# Shaping a nanobody against a DUF4177 protein

An arginine projects from an alanine-rich helix of the DUF4177 domain-containing protein from Metallibacterium, with a glutamate beside it. This helix, a neighbouring strand and a loop made up the site for a nanobody. All structures and effects on binding described here came from computer prediction, not from laboratory experiments.

Target sequence: MRAGHFFHIENANMTADDIRFEYQVIQLKPAFIGGVTDDALQAALNAAGREGWELVQILYAQNPDLGMRLVCKRAR

Starting nanobody: QVKLEESGGGLVQAGGSLRLSCAASGSISSIYFMGWFRQAPGKEREFVADIFWSDGSTYYADSVKGRFTIYRDNYKNTVYLQMNSLKPEDTAVYYCNALDLEAARQYWGQGTQVTVSS

Folding the sequences together gives this model.
Amino acid sequence: MRAGHFFHIENANMTADDIRFEYQVIQLKPAFIGGVTDDALQAALNAAGREGWELVQILYAQNPDLGMRLVCKRAR
Amino acid sequence: QVKLEESGGGLVQAGGSLRLSCAASGSISSIYFMGWFRQAPGKEREFVADIFWSDGSTYYADSVKGRFTIYRDNYKNTVYLQMNSLKPEDTAVYYCNALDLEAARQYWGQGTQVTVSS
């Protein structure tokens, strides 16, 4: 990033809609034994990625048997 | 246990069509997606298409766009892959794939062979 200088980028006739994000939370609830496997996590992430979702953060319950929430965003 | 059962594979001439189906049975409770991957001899397994249960959105690999259509039966845990304008390079074993969010488990079918002859 160049300090103290802005480039003016003009995309003629394109409205630069305000970049907005939509969010989704994907909850992986474990089977009672084994928790969320790496295999299931990878599958969820790859599927979400095909829909354009980027992982922001994984949230863990204090009780690990309650699984995890994948907080994802994408441009709208 | 969840089982995915594929059907509809076979031998077809180039330019022809096939329809694959995949039915999920057993203790599946909250499908995130169902879809299809394929693996040709000597190649890595690759994504073909999937459909998301929440809103019915579909996604396709570039190599099959416009030729293949994935759709689901809302009353069964079943997806279909309509494959039109088949090419020899579509020859592969096609695997059904699903993720159940409430089990936090991914499932694969046994595969069904699709062979496209010239």

Numbering runs sequentially along each chain, without an antibody scheme. At the start, the nanobody's D50 formed a salt bridge with target R50, its Y32, F33 and L99 covered the helix alanines, and its CDR3 backbone hydrogen-bonded to target K29. Each round changed the parent, the best nanobody up to that point, and was compared with it.

## Round 1: D55N + A103V + Q106D

Predicted affinity was essentially unchanged, and the parent stayed. In CDR2, N55 replaced a like-charge pairing with a hydrogen bond to target E51. In CDR3, V103 packed against target A31, but D106 lost glutamine's hydrogen bond to target D39. Gains and losses may have cancelled.

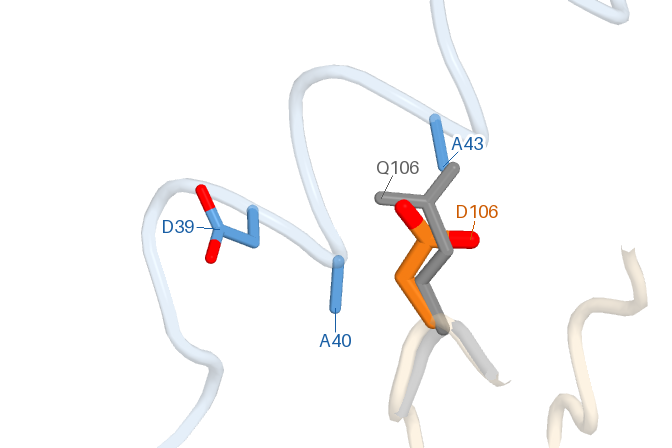
Q106D near target D39, A40 and A43, with the old side chain gray, the new one orange and the target blue. Dashes in these pictures mark polar contacts in a single prediction; only those that persist from model to model count as bonds in the text.

## Round 2: L101V

Predicted affinity fell, so leucine remained. In CDR3, it had packed against target L28 while its backbone bonded to target K29. The valine variant could not be placed reliably; its shorter, branched side chain may fit this strand edge poorly.

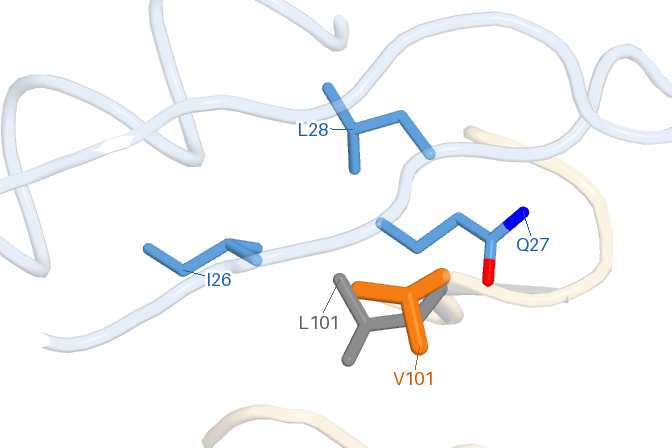
L101V beside target I26, Q27 and L28.

## Round 3: F52S + S57G + A104R

The modelled interaction got much weaker, and the set was dropped. F52 in CDR2 had covered target A47 and E51, which S57 only grazed. A104 in CDR3 had nestled against target L28 and V36, where arginine was plausibly too bulky, although no dependable pose emerged to show this.

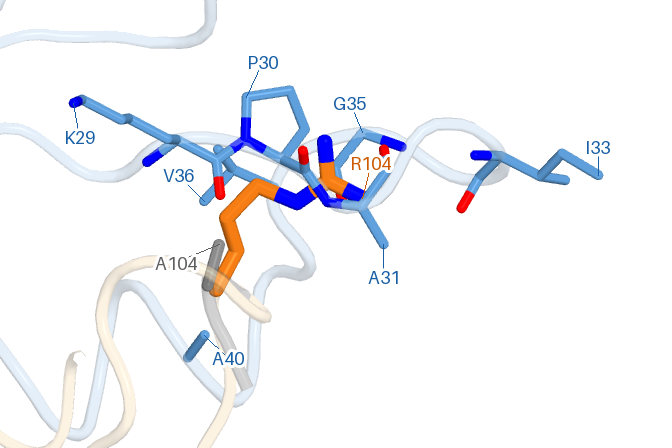
A104R, overlaid on the parent's pose, near target K29, P30 and V36.

## Round 4: F33S + Y59D + L101Y

Predicted affinity decreased sharply, leaving the parent in place and no credible complex to inspect. The changes removed rings from target A47 (F33, CDR1) and from target R50 and E51 (Y59, CDR2), and replaced the leucine against target L28. Lost packing probably contributed.

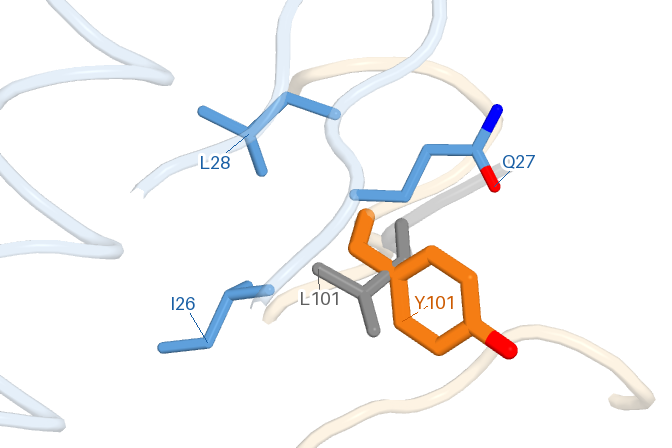
L101Y beside target I26, Q27 and L28.

## Round 5: Y59D + L99R + R105Y

The predicted effect was strongly negative, and nothing was kept. In CDR3, L99 had rested on target A40 and A44, and R105 had bonded to the backbone of target I33 and G35. The new pose was uncertain, but arginine over alanines and aspartate near target E51 both seemed poor matches.

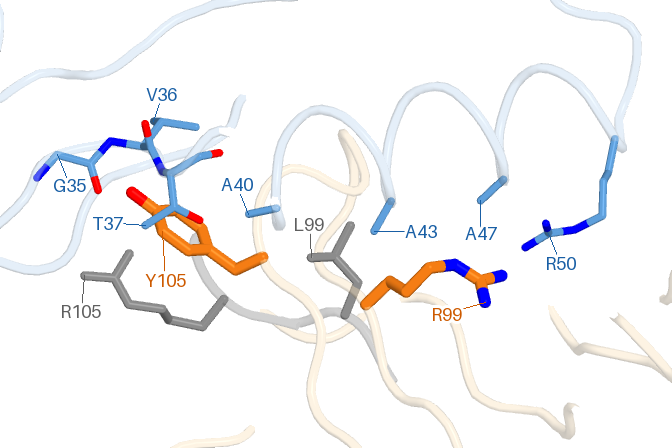
R105Y and L99R, overlaid on the parent's pose, near target G35, A40 and A43.

## Round 6: F52K + A103G

Predicted affinity rose, and this design became the parent. Where phenylalanine had only packed, K52 formed a salt bridge with target E51 and a hydrogen bond to target Q24. The nanobody's Y32 gained hydrogen bonds to the same pair.

A103 had hardly reached the target loop, whereas G103 bonded to the backbone of target K29, perhaps through glycine's flexibility. Either change, or both, could have produced the gain.

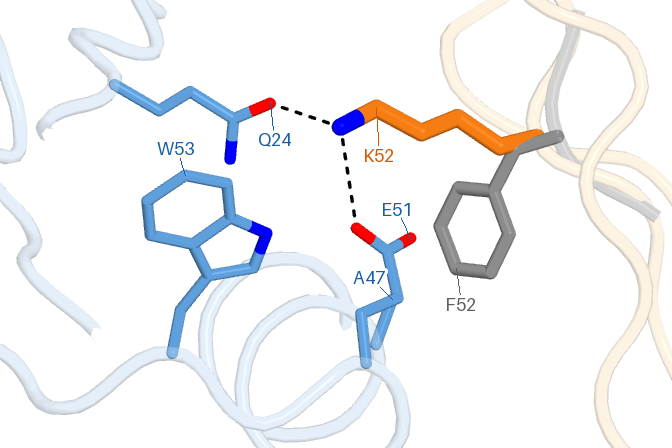
F52K among target Q24, A47 and E51.

## Round 7: K52I + L99Y + A104I

Predicted affinity was far lower, so the parent was retained. Isoleucine could not reproduce K52's polar bonds, and the other changes added bulk at the helix alanines and at target L28 and V36. Without a trustworthy pose, the cause remained open.

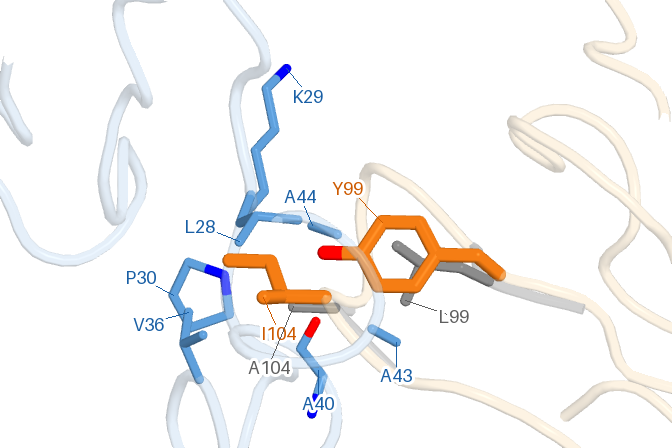
A104I and L99Y, overlaid on the parent's pose, near target L28, V36 and A44.

## Round 8: A104T

This single change made the modelled interaction much weaker and was discarded. Alanine had fitted against target L28 and V36, with its backbone bonded to target K29. Threonine gave no reliable pose, suggesting little room for even a modestly larger, more polar side chain.

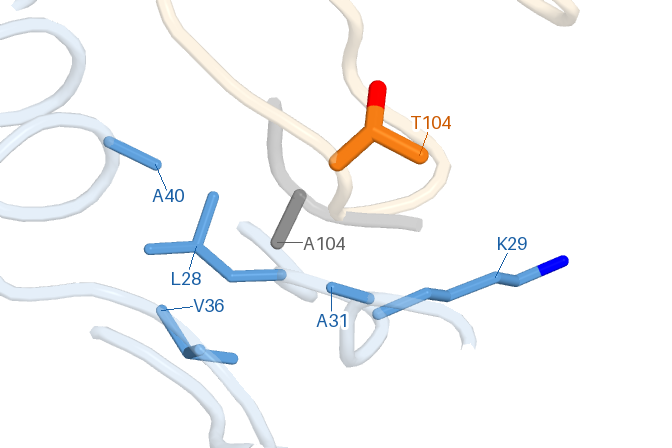
A104T near target L28, K29 and V36.

## Round 9: F33I

Predicted affinity decreased, and phenylalanine stayed. Its ring had lain on target A47, which isoleucine only brushed. The neighbouring Y32 lost its packing on that alanine and its bonds to target Q24 and E51. New packing by the nanobody's L101 on target I26 and L28 apparently did not compensate.

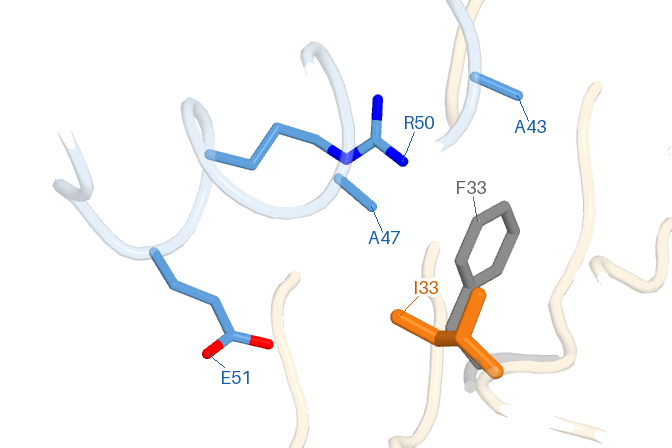
F33I facing target A47, R50 and E51.

## Round 10: D50Y + G103A + R105N

Predicted affinity fell steeply, and the set was rejected. R105 had by then only skimmed the target, but G103 had bonded to target K29, and D50 in CDR2 had paired with target R50. Losing that salt bridge was a likely cost, though the variant could not be positioned with confidence.

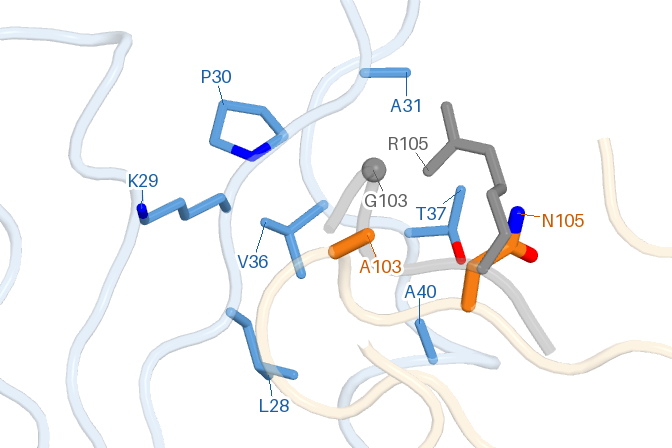
G103A and R105N, overlaid on the parent's pose, near target K29, A31 and A40.

## Round 11: L99I + R105Y

The predicted effect was again strongly negative, so the parent stood. L99 had spanned target A40, A43 and A44, and isoleucine branches closer to the backbone, which may have spoiled that fit. With the pose unresolved, a contribution from Y105 could not be excluded.

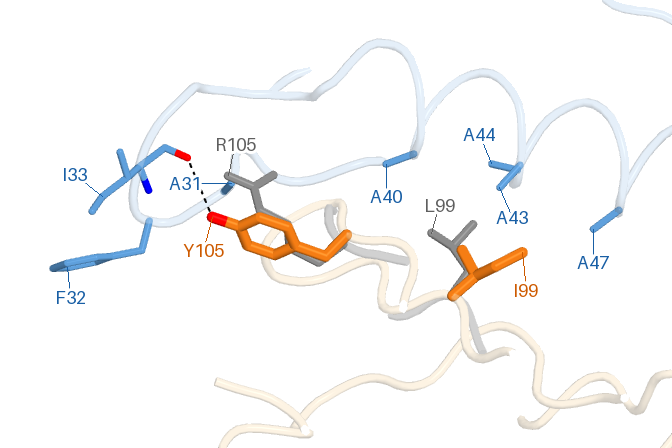
L99I and R105Y near target A31, A40 and A44.

## Round 12: K52L + E102D + R105E

The modelled interaction became far weaker, and these changes were abandoned. Leucine removed the charge that had paired with target E51. E102 in CDR3 had formed a salt bridge with target K29, which the shorter aspartate might struggle to reach. No convincing pose was available to test either idea.

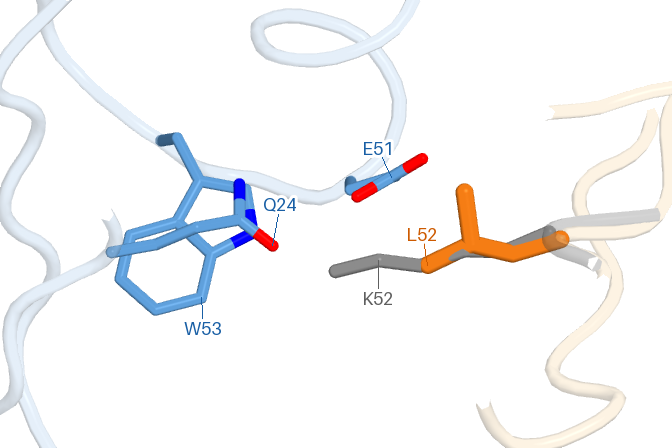
K52L, overlaid on the parent's pose, near target Q24 and E51.

## Round 13: F33Q + L99D + E102R

Predicted affinity was much lower, and the parent was unchanged. Polar side chains replaced the hydrophobic cover on the helix alanines, while R102 put a positive charge where glutamate had paired with target K29. Any of these could explain why the complex could not be modelled reliably.

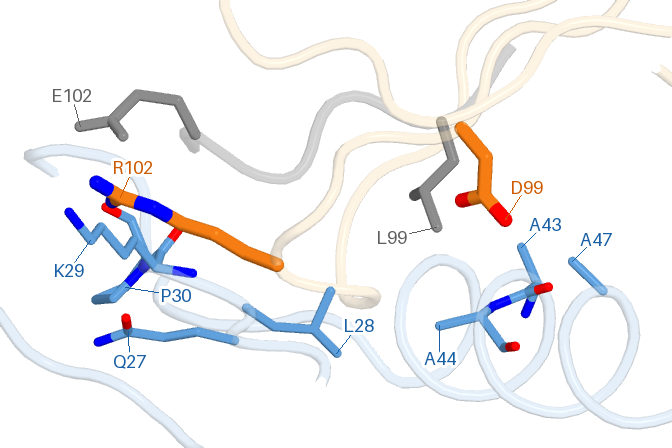
E102R and L99D, overlaid on the parent's pose, near target K29, A43 and A44.

## Round 14: Q106R

Predicted affinity decreased greatly, so glutamine was kept. It had packed against target A43. Arginine might have been expected to suit nearby target D39, yet it gave no dependable pose. Its length may have been the problem, though the contacts did not settle this.

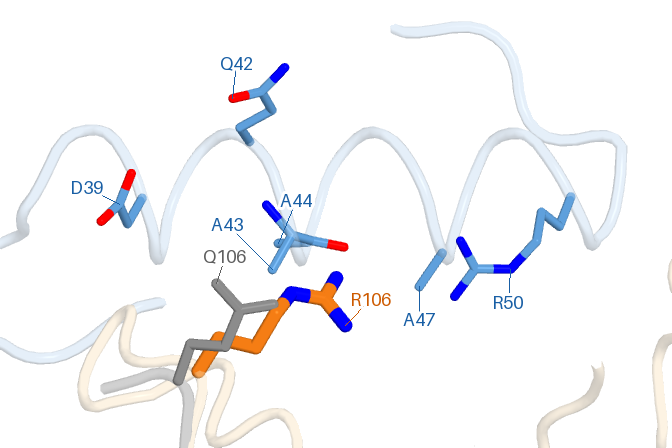
Q106R, overlaid on the parent's pose, near target D39, A43 and R50.

## Round 15: L101F + R105W

The predicted effect was heavily negative, and neither change survived. L101 had bonded to the backbone of target K29, while R105 made only glancing contact with target A31 and A40. The placement was unreliable, but the large rings may have crowded CDR3 away from the target.

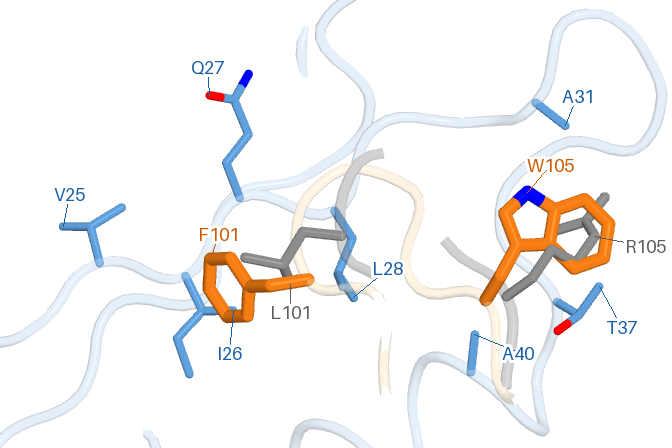
L101F and R105W, overlaid on the parent's pose, near target I26, L28 and A31.

## Round 16: F33W

Predicted affinity fell a long way, and tryptophan was rejected. It still packed on target A47, but the nanobody's Y32 lost its hydrogen bonds to target Q24 and E51. The larger ring system may have displaced its neighbours.

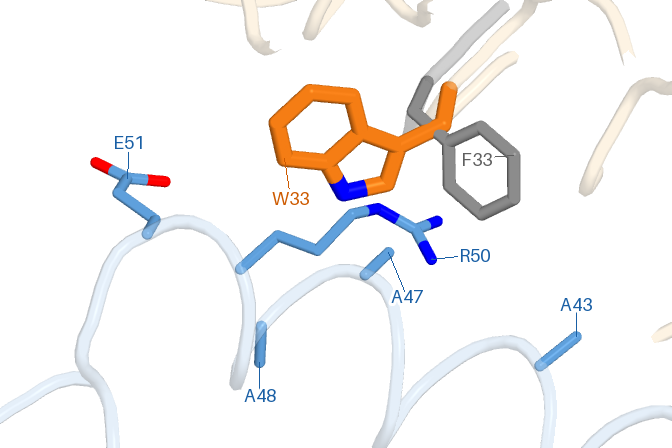
F33W over target A47, near R50 and E51.

## Round 17: F33Y

Predicted affinity increased, making this the new parent. Tyrosine packed on target A47 just as phenylalanine had, so the contacts did not explain the gain. Taken with the isoleucine and tryptophan results, it suggested that a six-membered aromatic ring suits this spot.

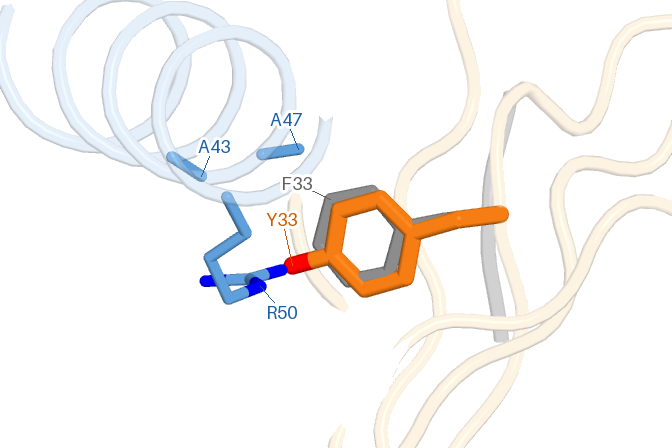
F33Y over target A47, near A43 and R50.

## Round 18: Y59I + L99F + R105E

The modelled interaction got stronger, and all three changes were carried forward. Y59 had by then packed only on target E51, whereas I59 also reached target R50. F99 extended leucine's coverage of target A43 and A44 to L28 and A40. E105 stayed peripheral, and the nanobody's A104 gained packing on target P30.

Broader hydrophobic contact may have outweighed the loss of Y32's bonds to target Q24 and E51, but no single change could be credited.

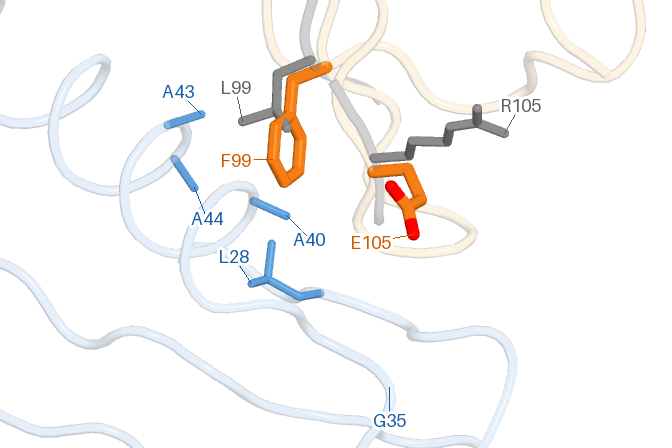
L99F and R105E near target L28, G35, A40 and A44.

## Round 19: Y33L + I59F

Predicted affinity was far lower, and the parent was kept. Leucine removed the ring from target A47, and phenylalanine added bulk against target R50 and E51. No credible pose resulted. The missing ring was a plausible cause, given round 9, but was not tested alone here.

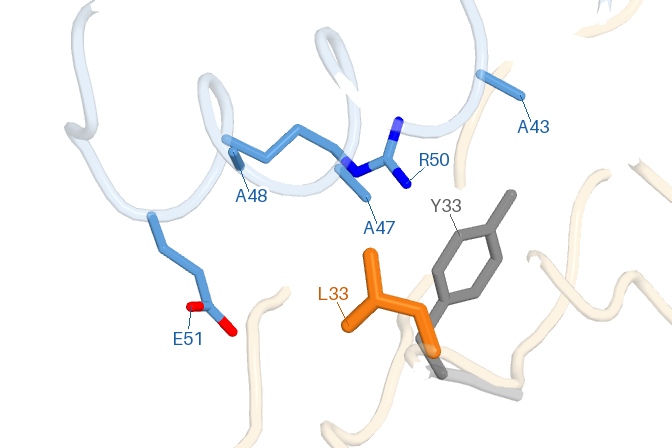
Y33L, overlaid on the parent's pose, near target A47, R50 and E51.

## What the target wants

The best design came from round 18 and carried F33Y + F52K + Y59I + L99F + A103G + R105E. Its predicted affinity was far higher than the start's, with moderate confidence in the modelled interface.

Final nanobody: QVKLEESGGGLVQAGGSLRLSCAASGSISSIYYMGWFRQAPGKEREFVADIKWSDGSTIYADSVKGRFTIYRDNYKNTVYLQMNSLKPEDTAVYYCNAFDLEGAEQYWGQGTQVTVSS

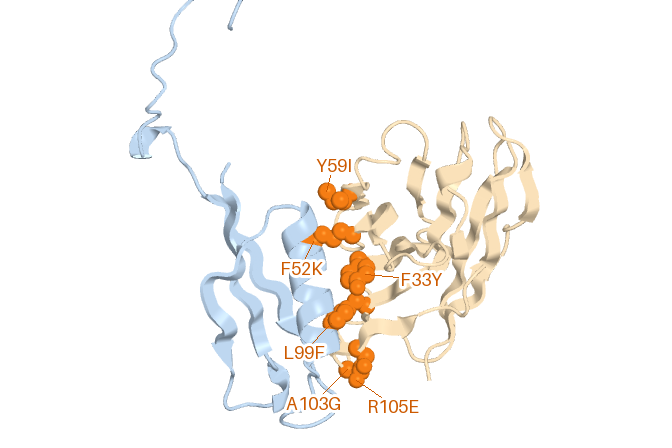
The final complex, with the target pale blue, the nanobody pale orange and side chains differing from the start as orange spheres.

The predictions favored covering the target's helix alanines with the nanobody's Y32, Y33 and F99. Around that patch, they favored complementary charges: nanobody D50 with target R50, K52 with target E51, and E102 with target K29. The nanobody's I59 and framework F47 added hydrophobic packing on target R50. Along the target loop, the preferred CDR3 had L101 and G103 bonding to the K29 backbone, followed by a small alanine at 104.

The clearest things to avoid, each lowering predicted affinity alone, were isoleucine or tryptophan at 33, valine at 101, threonine at 104 and arginine at 106. Charges over the alanine patch and broken salt bridges also fared badly in the models, although only in combination with other changes.